A minibinder against a Methylococcaceae stress-response A/B barrel domain-containing protein

The starting design was a 67-residue minibinder modelled with its first strand paired along a strand of the target, a stress-response A/B barrel domain-containing protein from Methylococcaceae. All structures, and all judgments of whether binding rose, fell or held, were computed rather than measured.

Target sequence, possibly one domain of the protein: MKRCYGGLVSLALLGGMGSAWAEPGQVHHVVVAWLKEPGSHSARSRYVEISRGLAKLPGVVSYSVGAAVPSPHALADDSYDVAVAAVFKDKKALEDYNANPAHRKAVDDMRPLVQKLVVYDFVE

Starting binder: QSARELAREAIGNGVFELRLDDDGEPWVSFPLAATEEGRELRRTPEGRERVRVKLTPEDADLAWSMV

Predicted structure:
């Protein structure tokens, strides 16, 4: 993947499809958060409430938010409070989502709740 | 080149951890391979070495915008 088009692209050719050599495919946006009040039902519920408004924004193919599943498996990290898994049509859709004023407001409302978070964006 | 520049690259690439320290100050942590400087190392143990950078308020706002 990862292509640069110098002299370019006539006819608005771009549109890479498929996942092999194509231009952008669907992008997965994963956020895992540890809240300042670990295990707090009310803090987690507030985070989930804020995040569900984001599911409706343009470009979102799917959006899931929820709590960690307790696990006896040593390799399954269940120490976080809440996670989001979202899918976007392509990287541009994710960029537009990040720039959306509704996203900025949601993030501003979430900031006071969060002690740590991890972001992973990946492409199919 | 600077630690700050590397942090902004990792944030822009969407591969980072954002954390508050004990004083409430924001930090970002990211693997070296999340930056252009470390891209050649991404399939090596060195590329997985984590860099930690204390964020300015502006860079913290940038990191939050990616959430």
């Amino acid at each position: 993947m990862k292509r640069c088009y110098g002299g370019l692209v006539s006819l608005a050719l771009l549109g890479g499809m498929g996942s092999a050599w194509a231009e952008p495919g669907q992008v997965h946006h994963v956020v895992v958060a540890w809240l300042k009040e670990p295990g707090s039902h009310s803090a987690r519920s507030r985070y989930v409430e804020i995040s569900r408004g984001l599911a409706k924004l343009p470009g979102v193919v799917s959006y899931s938010v929820g709590a960690a599943v307790p696990s006896p498996h040593a390799l399954a990290d269940d120490s976080y409070d809440v996670a989001v898994a979202a899918v976007f049509k392509d990287k541009k859709a994710l960029e537009d989502y990040n720039a959306n004023p509704a996203h900025r407001k949601a993030v501003d409302d979430m900031r006071p709740l969060v002690q740590k978070l991890v972001v992973y964006d990946f492409v199919e | 080149q600077s630690a700050r520049e590397l942090a902004r690259e990792a944030i822009g690439n969407g591969v980072f951890e954002l954390r508050l320290d004990d004083d409430g100050e924001p930090w970002v942590s990211f693997p070296l391979a999340a930056t252009e400087e470390g891209r050649e190392l991404r399939r090596t143990p060195e590329g997985r070495e984590r860099v930690r950078v204390k964020l300015t308020p502006e860079d913290a706002d940038l990191a939050w915008s990616m959430v």

Binder Gly14, Phe16, Leu18 and Leu20 made backbone hydrogen bonds with target Asp121, Val119, Leu117 and Gln115, respectively. Beside this pairing, binder Trp64, on the second helix, and the terminal Val67 covered a largely hydrophobic patch around target Leu117, while binder Asp61 formed a salt bridge with target Arg111. Each mutant carried substitutions in the working design, meaning the best binder so far.

The first mutant had serine in place of Met66 and phenylalanine in place of Val67. Met66 had only grazed the target, whereas Val67 had packed against target Val31 and Leu117 and hydrogen-bonded through its backbone to target His29. With this pair, predicted binding suffered greatly. No reliable pose emerged, perhaps because the ring was too large for the valine's site.

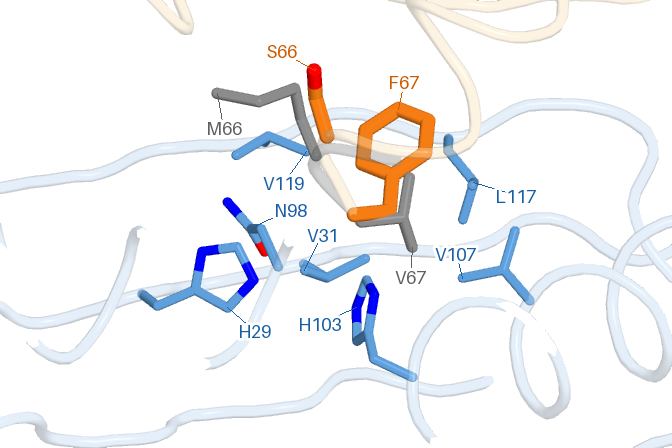
Binder positions 66 and 67 changed to serine and phenylalanine near target His29, Val31 and Leu117, with old side chains gray, new ones orange and target residues blue. Here and below, any dashes link polar atoms that lie close in one sampled model; the discussion ignores those that don't recur across predictions.

Next came isoleucine in place of both Phe16 and Leu18, and valine in place of both Arg19 and Leu20. These strand residues had met target Val119, Leu117, Lys116 and Gln115, respectively. The predicted binding outlook was negative. Backbone pairing survived and binder Glu17 gained a salt bridge to target Lys116, but neither isoleucine kept its predecessor's packing. Beta-branched residues suit strands, yet these apparently lacked the necessary reach or shape.

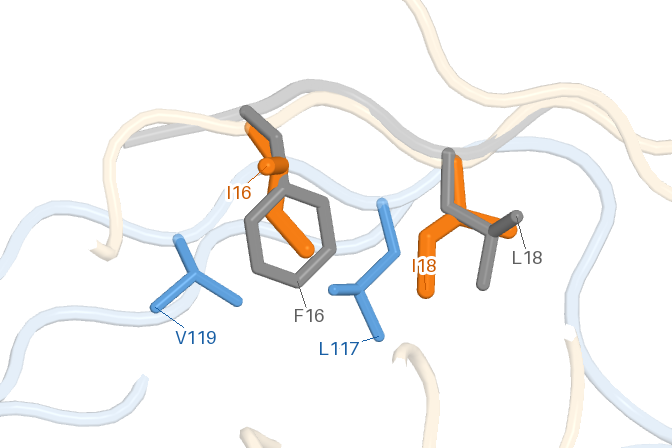
Isoleucines in place of binder Phe16 and Leu18, beside target Leu117 and Val119.

Another mutant put valine in place of Leu18, lysine in place of Arg19 and glutamate in place of Leu20 along the pairing strand, plus asparagine in place of Trp64, which had rested on target Val107, Arg111, Val114 and Leu117. The computed effect on binding, judged against the working design, was a large reduction. The binder could not be placed with confidence, plausibly reflecting the loss of so much nonpolar surface.

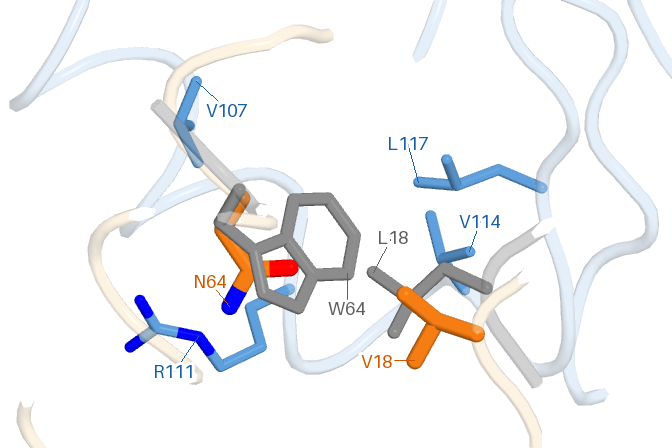
Asparagine in place of binder Trp64 and valine in place of Leu18, with target Val107, Arg111, Val114 and Leu117.

Glycine in place of Glu17 and arginine in place of Leu18 were combined with isoleucine in place of Met66 and leucine in place of Val67. Glu17 had lain against target Lys116 and Val118, and both Leu18 and Val67 against target Leu117. For binding, the set was predicted to be strongly detrimental. No convincing complex formed, and a charge beside the hydrophobic patch or a flexible glycine in the strand could have been responsible.

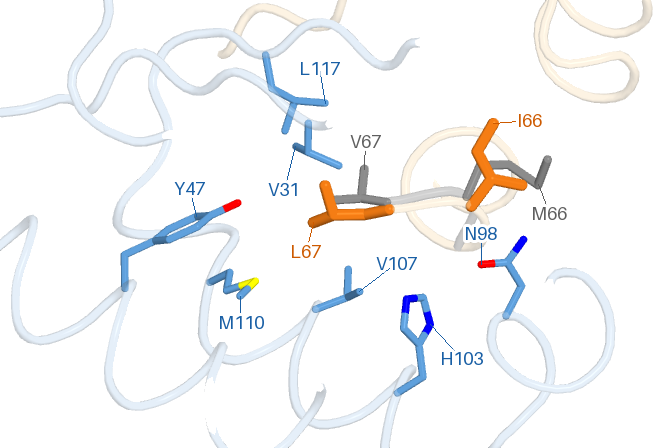
Leucine in place of binder Val67 and isoleucine in place of Met66, near target Val31, Asn98 and Leu117.

The next mutant carried isoleucine in place of Phe16, leucine in place of Ala60, asparagine in place of Ser65 and threonine in place of Val67. Phe16 had covered target Val119 and Val67 target Val31, while the others made only glancing contact. In modelled binding, this was a long step backward. The pose was uncertain, possibly because hydrophobic packing weakened at both strand and terminus.

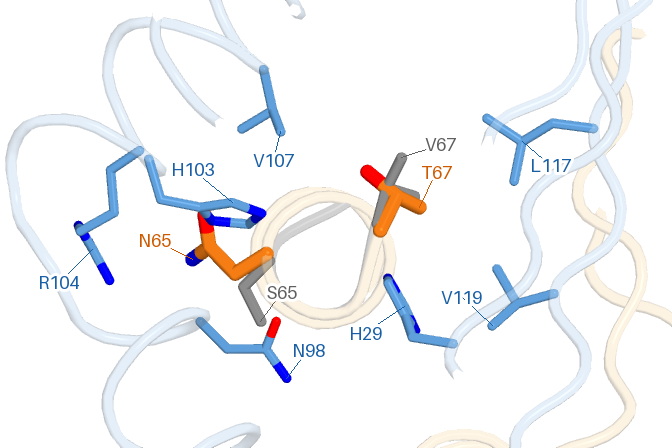
Threonine in place of binder Val67 and asparagine in place of Ser65, near target His29, Asn98 and His103.

Lysine in place of Phe16, aspartate in place of Arg19 and asparagine in place of Leu20 altered residues facing target Val119, Lys116 and Gln115, and came with isoleucine in place of Val67. Predicted recognition of the target was poorer than in the working design. Binder Asn20 added a hydrogen bond to the backbone of target Val114, and the terminal backbone bond moved from target His29 to His103. Binder Lys16, however, lost both pairing and packing, and Gly14 lost its bond, suggesting that this end of the strand had loosened.

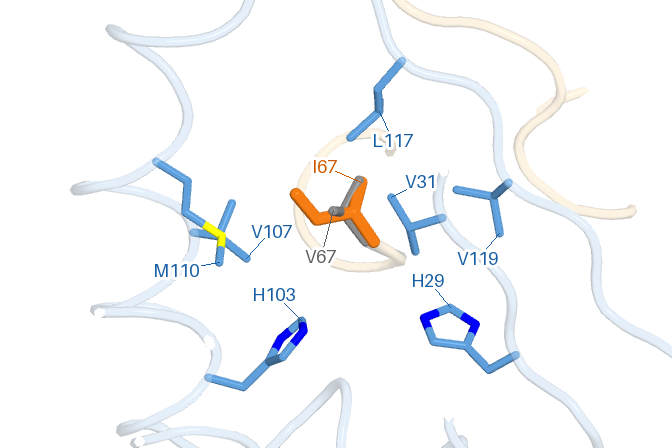
Isoleucine in place of binder Val67, among target His29, His103, Val107 and Leu117.

Isoleucine in place of Glu17 and glutamine in place of Asp21 were tried with tyrosine in place of Trp64 and threonine in place of Ser65. Only Glu17, on target Lys116 and Val118, and Trp64, on the hydrophobic patch, had made substantial contact. Binding was predicted to suffer severely. No dependable pose was found, so a poor fit of the smaller, more polar tyrosine remained only one possible cause.

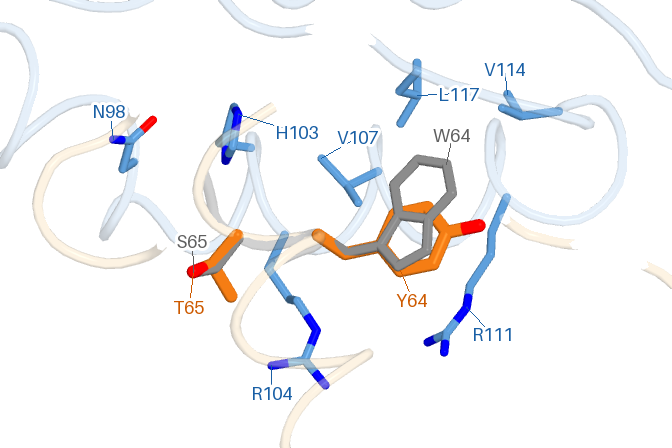
Tyrosine in place of binder Trp64 and threonine in place of Ser65, near target His103, Val107 and Arg111.

Phenylalanine in place of Leu18 and glutamate in place of Arg19 changed residues that had packed against target Leu117 and Lys116. The predicted binding outlook was positive, and this mutant became the working design. Both positions kept their partners, while binder Trp64 traded target Val107 for Met110 and binder Val67 picked up Val107. The ring may have filled the interface better, and glutamate should suit a neighboring lysine better than arginine does, but neither substitution was tested alone.

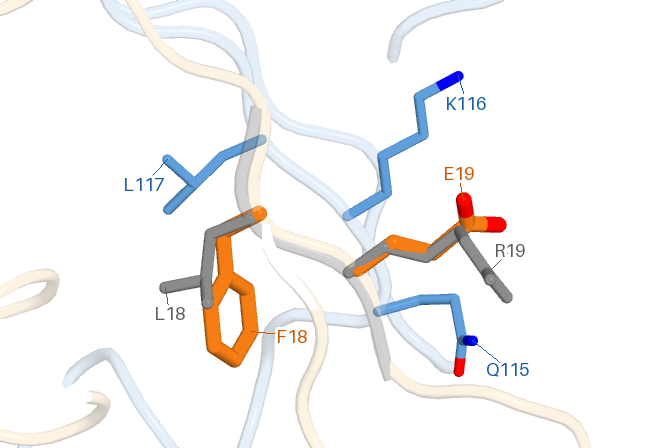
Phenylalanine in place of binder Leu18 and glutamate in place of Arg19, beside target Lys116 and Leu117.

Aspartate in place of Leu20, whose backbone had bonded to target Gln115, was paired with glutamate in place of Leu62, which had no lasting target contact. The computed effect on binding was a reduction. Binder Asp20 kept the backbone bonds and added a salt bridge to target Lys36, so the contacts did not explain the loss.

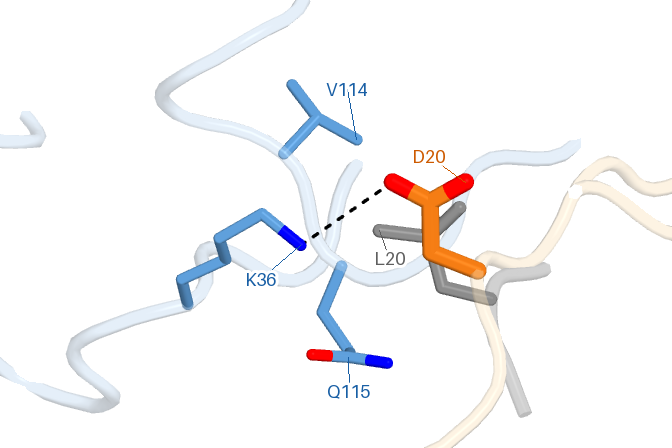
Aspartate in place of binder Leu20, near target Lys36, Val114 and Gln115.

The following mutant had alanine in place of Val15, which had leaned on target Tyr120, and asparagine in place of Leu41, a loop residue without steady target contact. For binding, the pair was predicted to be roughly neutral, and it was not kept. Binder Ala15 gave up the tyrosine and merely brushed target Val119, suggesting that this packing was dispensable.

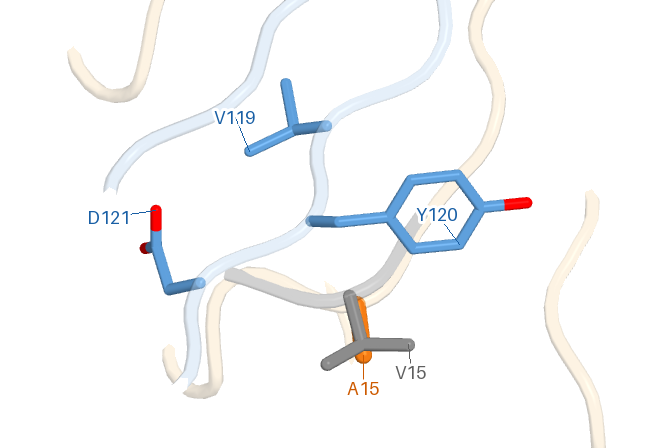
Alanine in place of binder Val15, beside target Val119, Tyr120 and Asp121.

Tyrosine in place of Phe16, valine in place of Glu17, glutamine in place of Leu20 and glutamate in place of Asp61 came together. Phe16 and Leu20 had paired with the target strand, and Glu17 and Asp61 had formed salt bridges with target Lys116 and Arg111. In predicted binding, this was a large step backward. The Lys116 bridge vanished, and binder Glu61, though still bridging, lay close to target Asp108. Lost attraction and added repulsion may both have contributed, despite a new bond from binder Gln20 to the backbone of target Val114.

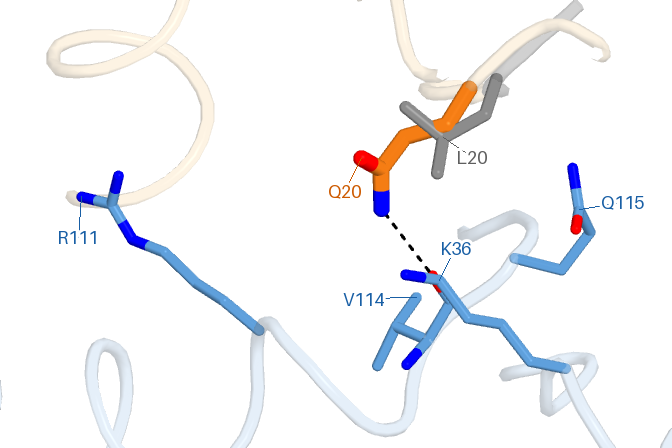
Glutamine in place of binder Leu20, near target Lys36, Val114 and Gln115.

Next were leucine in place of Gly14, tryptophan in place of both Phe16 and Glu17, and glutamine in place of Val67. The first three had lined the target strand, and Val67 had touched target Val31, Val107 and Leu117. Modelled recognition was far poorer than in the working design. No trustworthy pose resulted, perhaps through crowding along the strand and a polar amide on the hydrophobic patch.

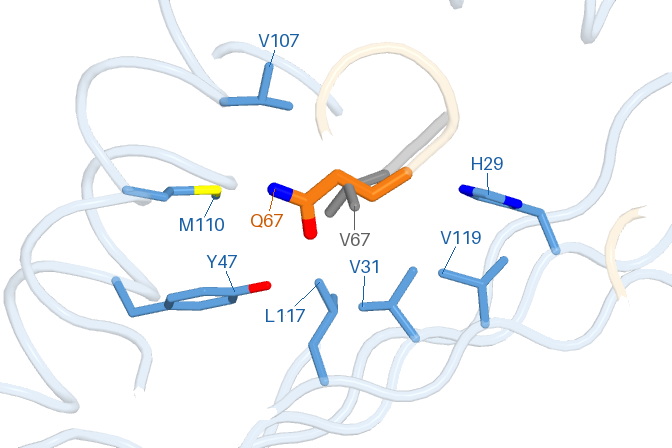
Glutamine in place of binder Val67, among target Val31, Val107 and Leu117.

Aspartate in place of Glu17 and methionine in place of Glu19 changed residues resting on target Lys116. With them came tyrosine in place of Asp21 and asparagine in place of Ser65, both at the fringe of the interface. Here predicted binding suffered heavily. The binder's placement was unresolved, though shortening one acid and removing another may have weakened its attraction to the lysine.

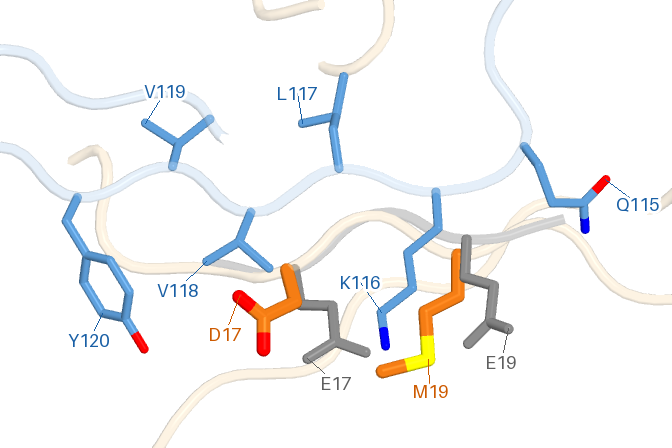
Aspartate in place of binder Glu17 and methionine in place of Glu19, overlaid on the working design's pose near target Lys116 and Val118.

Tyrosine in place of Phe16 and isoleucine in place of Leu20 altered the partners of target Val119 and Gln115. The computed binding outlook was strongly negative. Both kept their contacts, but binder Val15 left target Tyr120, binder Trp64 slid from target Met110 to Val107, and binder Val67 lost Val107. The added hydroxyl or the new branching may have shifted the wider fit.

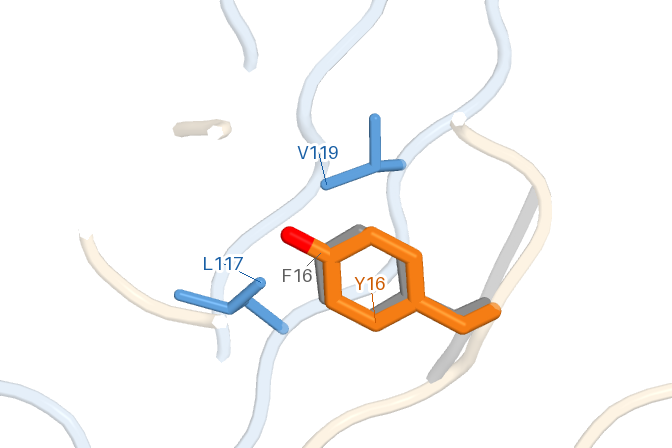
Tyrosine in place of binder Phe16, beside target Leu117 and Val119.

Asparagine in place of Gly14, isoleucine in place of Phe16 and valine in place of Glu17, all along the target strand, accompanied glycine in place of Trp64, which had covered target Met110, Arg111, Val114 and Leu117. The expected effect on binding was a steep reduction. No credible pose remained. Glycine removed the broad indole and tends to destabilize helices, though the other substitutions could also have mattered.

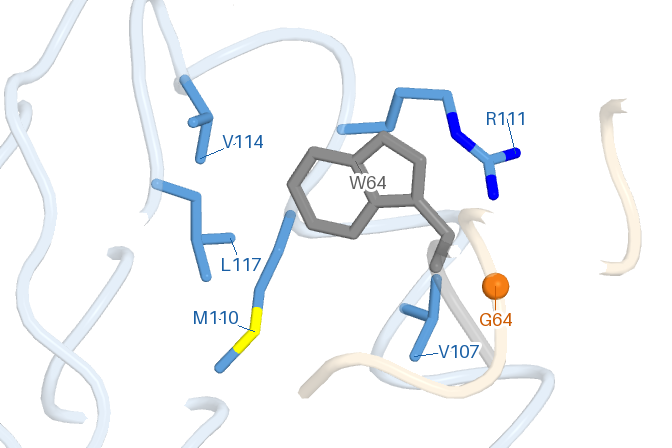
Glycine in place of binder Trp64, with target Met110, Arg111, Val114 and Leu117.

Another mutant had leucine in place of Phe16 and methionine in place of Leu20, opposite target Val119 and Gln115, with phenylalanine in place of Met66 and isoleucine in place of Val67, near target His29. For binding, the set was predicted to be highly detrimental. Binder Gly14 and Leu16 lost their backbone bonds, Val15 and Leu16 their packing, and Trp64 its contact with target Met110. Hydrophobicity alone seemed insufficient at position 16.

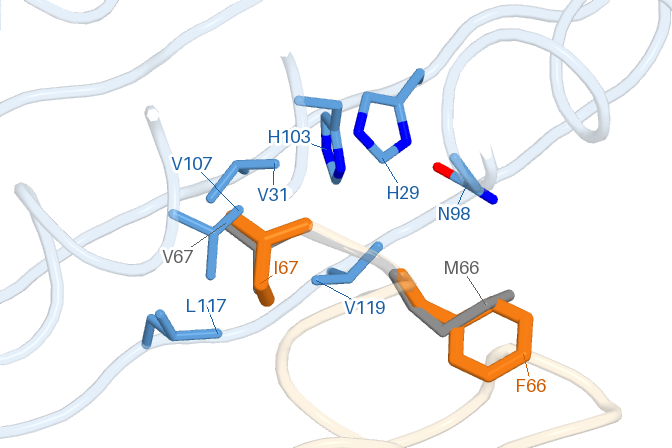
Isoleucine in place of binder Val67 and phenylalanine in place of Met66, near target His29, Val31 and Leu117.

Leucine in place of Val15, the neighbor of target Tyr120, was tried with alanine in place of Asp61, the partner of target Arg111. In computed binding, this was a step backward. Both new residues only skimmed the target. Since the tyrosine contact had seemed dispensable, the lost salt bridge was the likelier cause.

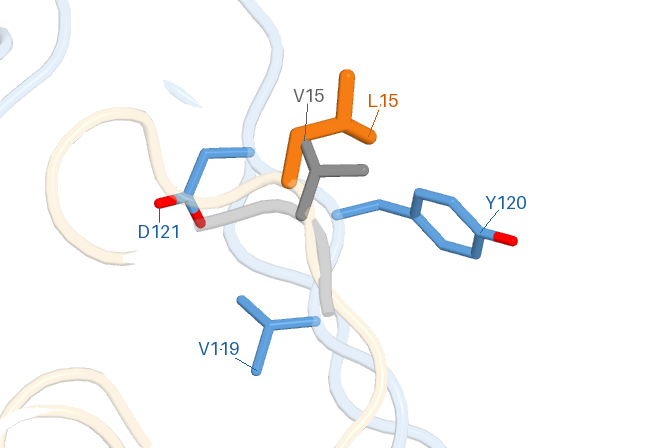
Leucine in place of binder Val15, beside target Val119 and Tyr120.

Tyrosine in place of Asn13 and leucine in place of Asp21 changed residues that had only brushed target Asp121 and Gln115. Predicted recognition was much poorer than in the working design. Both remained peripheral, yet binder Val67 lost target Val31 and Val107, and binder Trp64 moved from target Met110 to Val107. The local contacts did not explain these distant shifts.

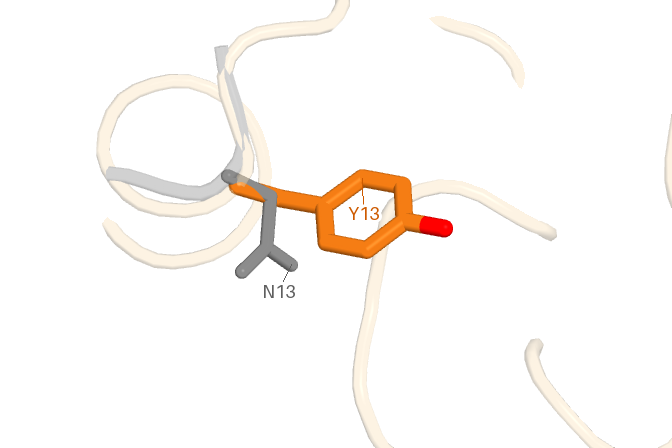
Tyrosine in place of binder Asn13, with no target residue near enough to draw.

Alanine in place of Val15, leucine in place of Glu37, valine in place of Ala60 and arginine in place of Met66 were then combined. Val15 had rested on target Tyr120, Glu37 had no steady contact, and Ala60 and Met66 had grazed target Arg111 and Asn98, respectively. In predicted binding, this was an improvement over the working design, and all four were kept. Binder Val60 now packed against target Arg111, and binder Trp64 reached target Val107 while keeping Met110. The other new residues made little or no contact, so fuller packing by the helix was a plausible reason, though no mutant isolated it.

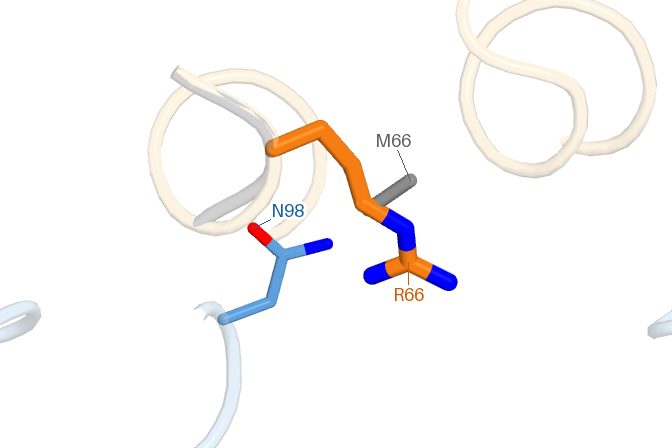
Arginine in place of binder Met66, near target Asn98.

That mutant was the best overall, carrying Ala15, Phe18, Glu19, Leu37, Val60 and Arg66. Its interface was modelled with confidence, and its predicted binding was far better than that of the start.

Final binder: QSARELAREAIGNGAFEFELDDDGEPWVSFPLAATELGRELRRTPEGRERVRVKLTPEDVDLAWSRV

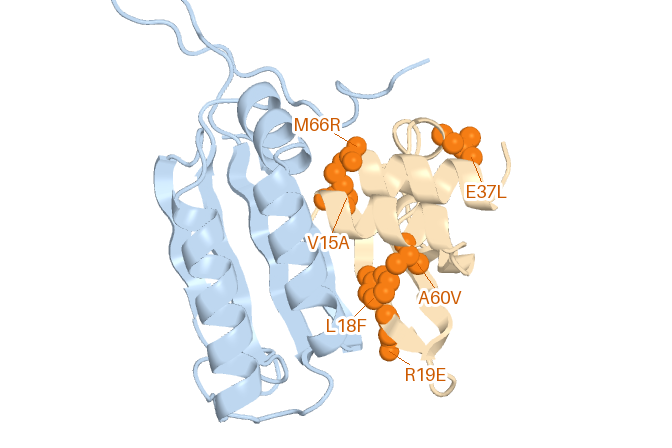
The whole final complex, with the target pale blue, the binder pale orange and side chains that differ from the start as orange spheres.

The predictions favored a binder that paired its backbone with the target strand from Gln115 to Asp121, using binder positions 14, 16, 18 and 20. The preferred strand placed phenylalanines at 16 and 18 over target Val119 and Leu117, and glutamates at 17 and 19 beside target Lys116, while retaining Gly14 and Leu20. On the hydrophobic patch, the predictions favored a broad tryptophan at binder position 64 and a compact valine at 67, with binder Val60 and Asp61 meeting target Arg111 through packing and charge. Binder positions 15, 37 and 66 accepted some change.

Because substitutions came in groups, the warnings were less certain for any single position. The predictions disfavored mutants that replaced binder Phe16, Glu17, Leu20, Trp64 or Val67, even conservatively, or that removed the salt bridge to target Arg111. Added polar contacts at the rim did not rescue the mutants that made them.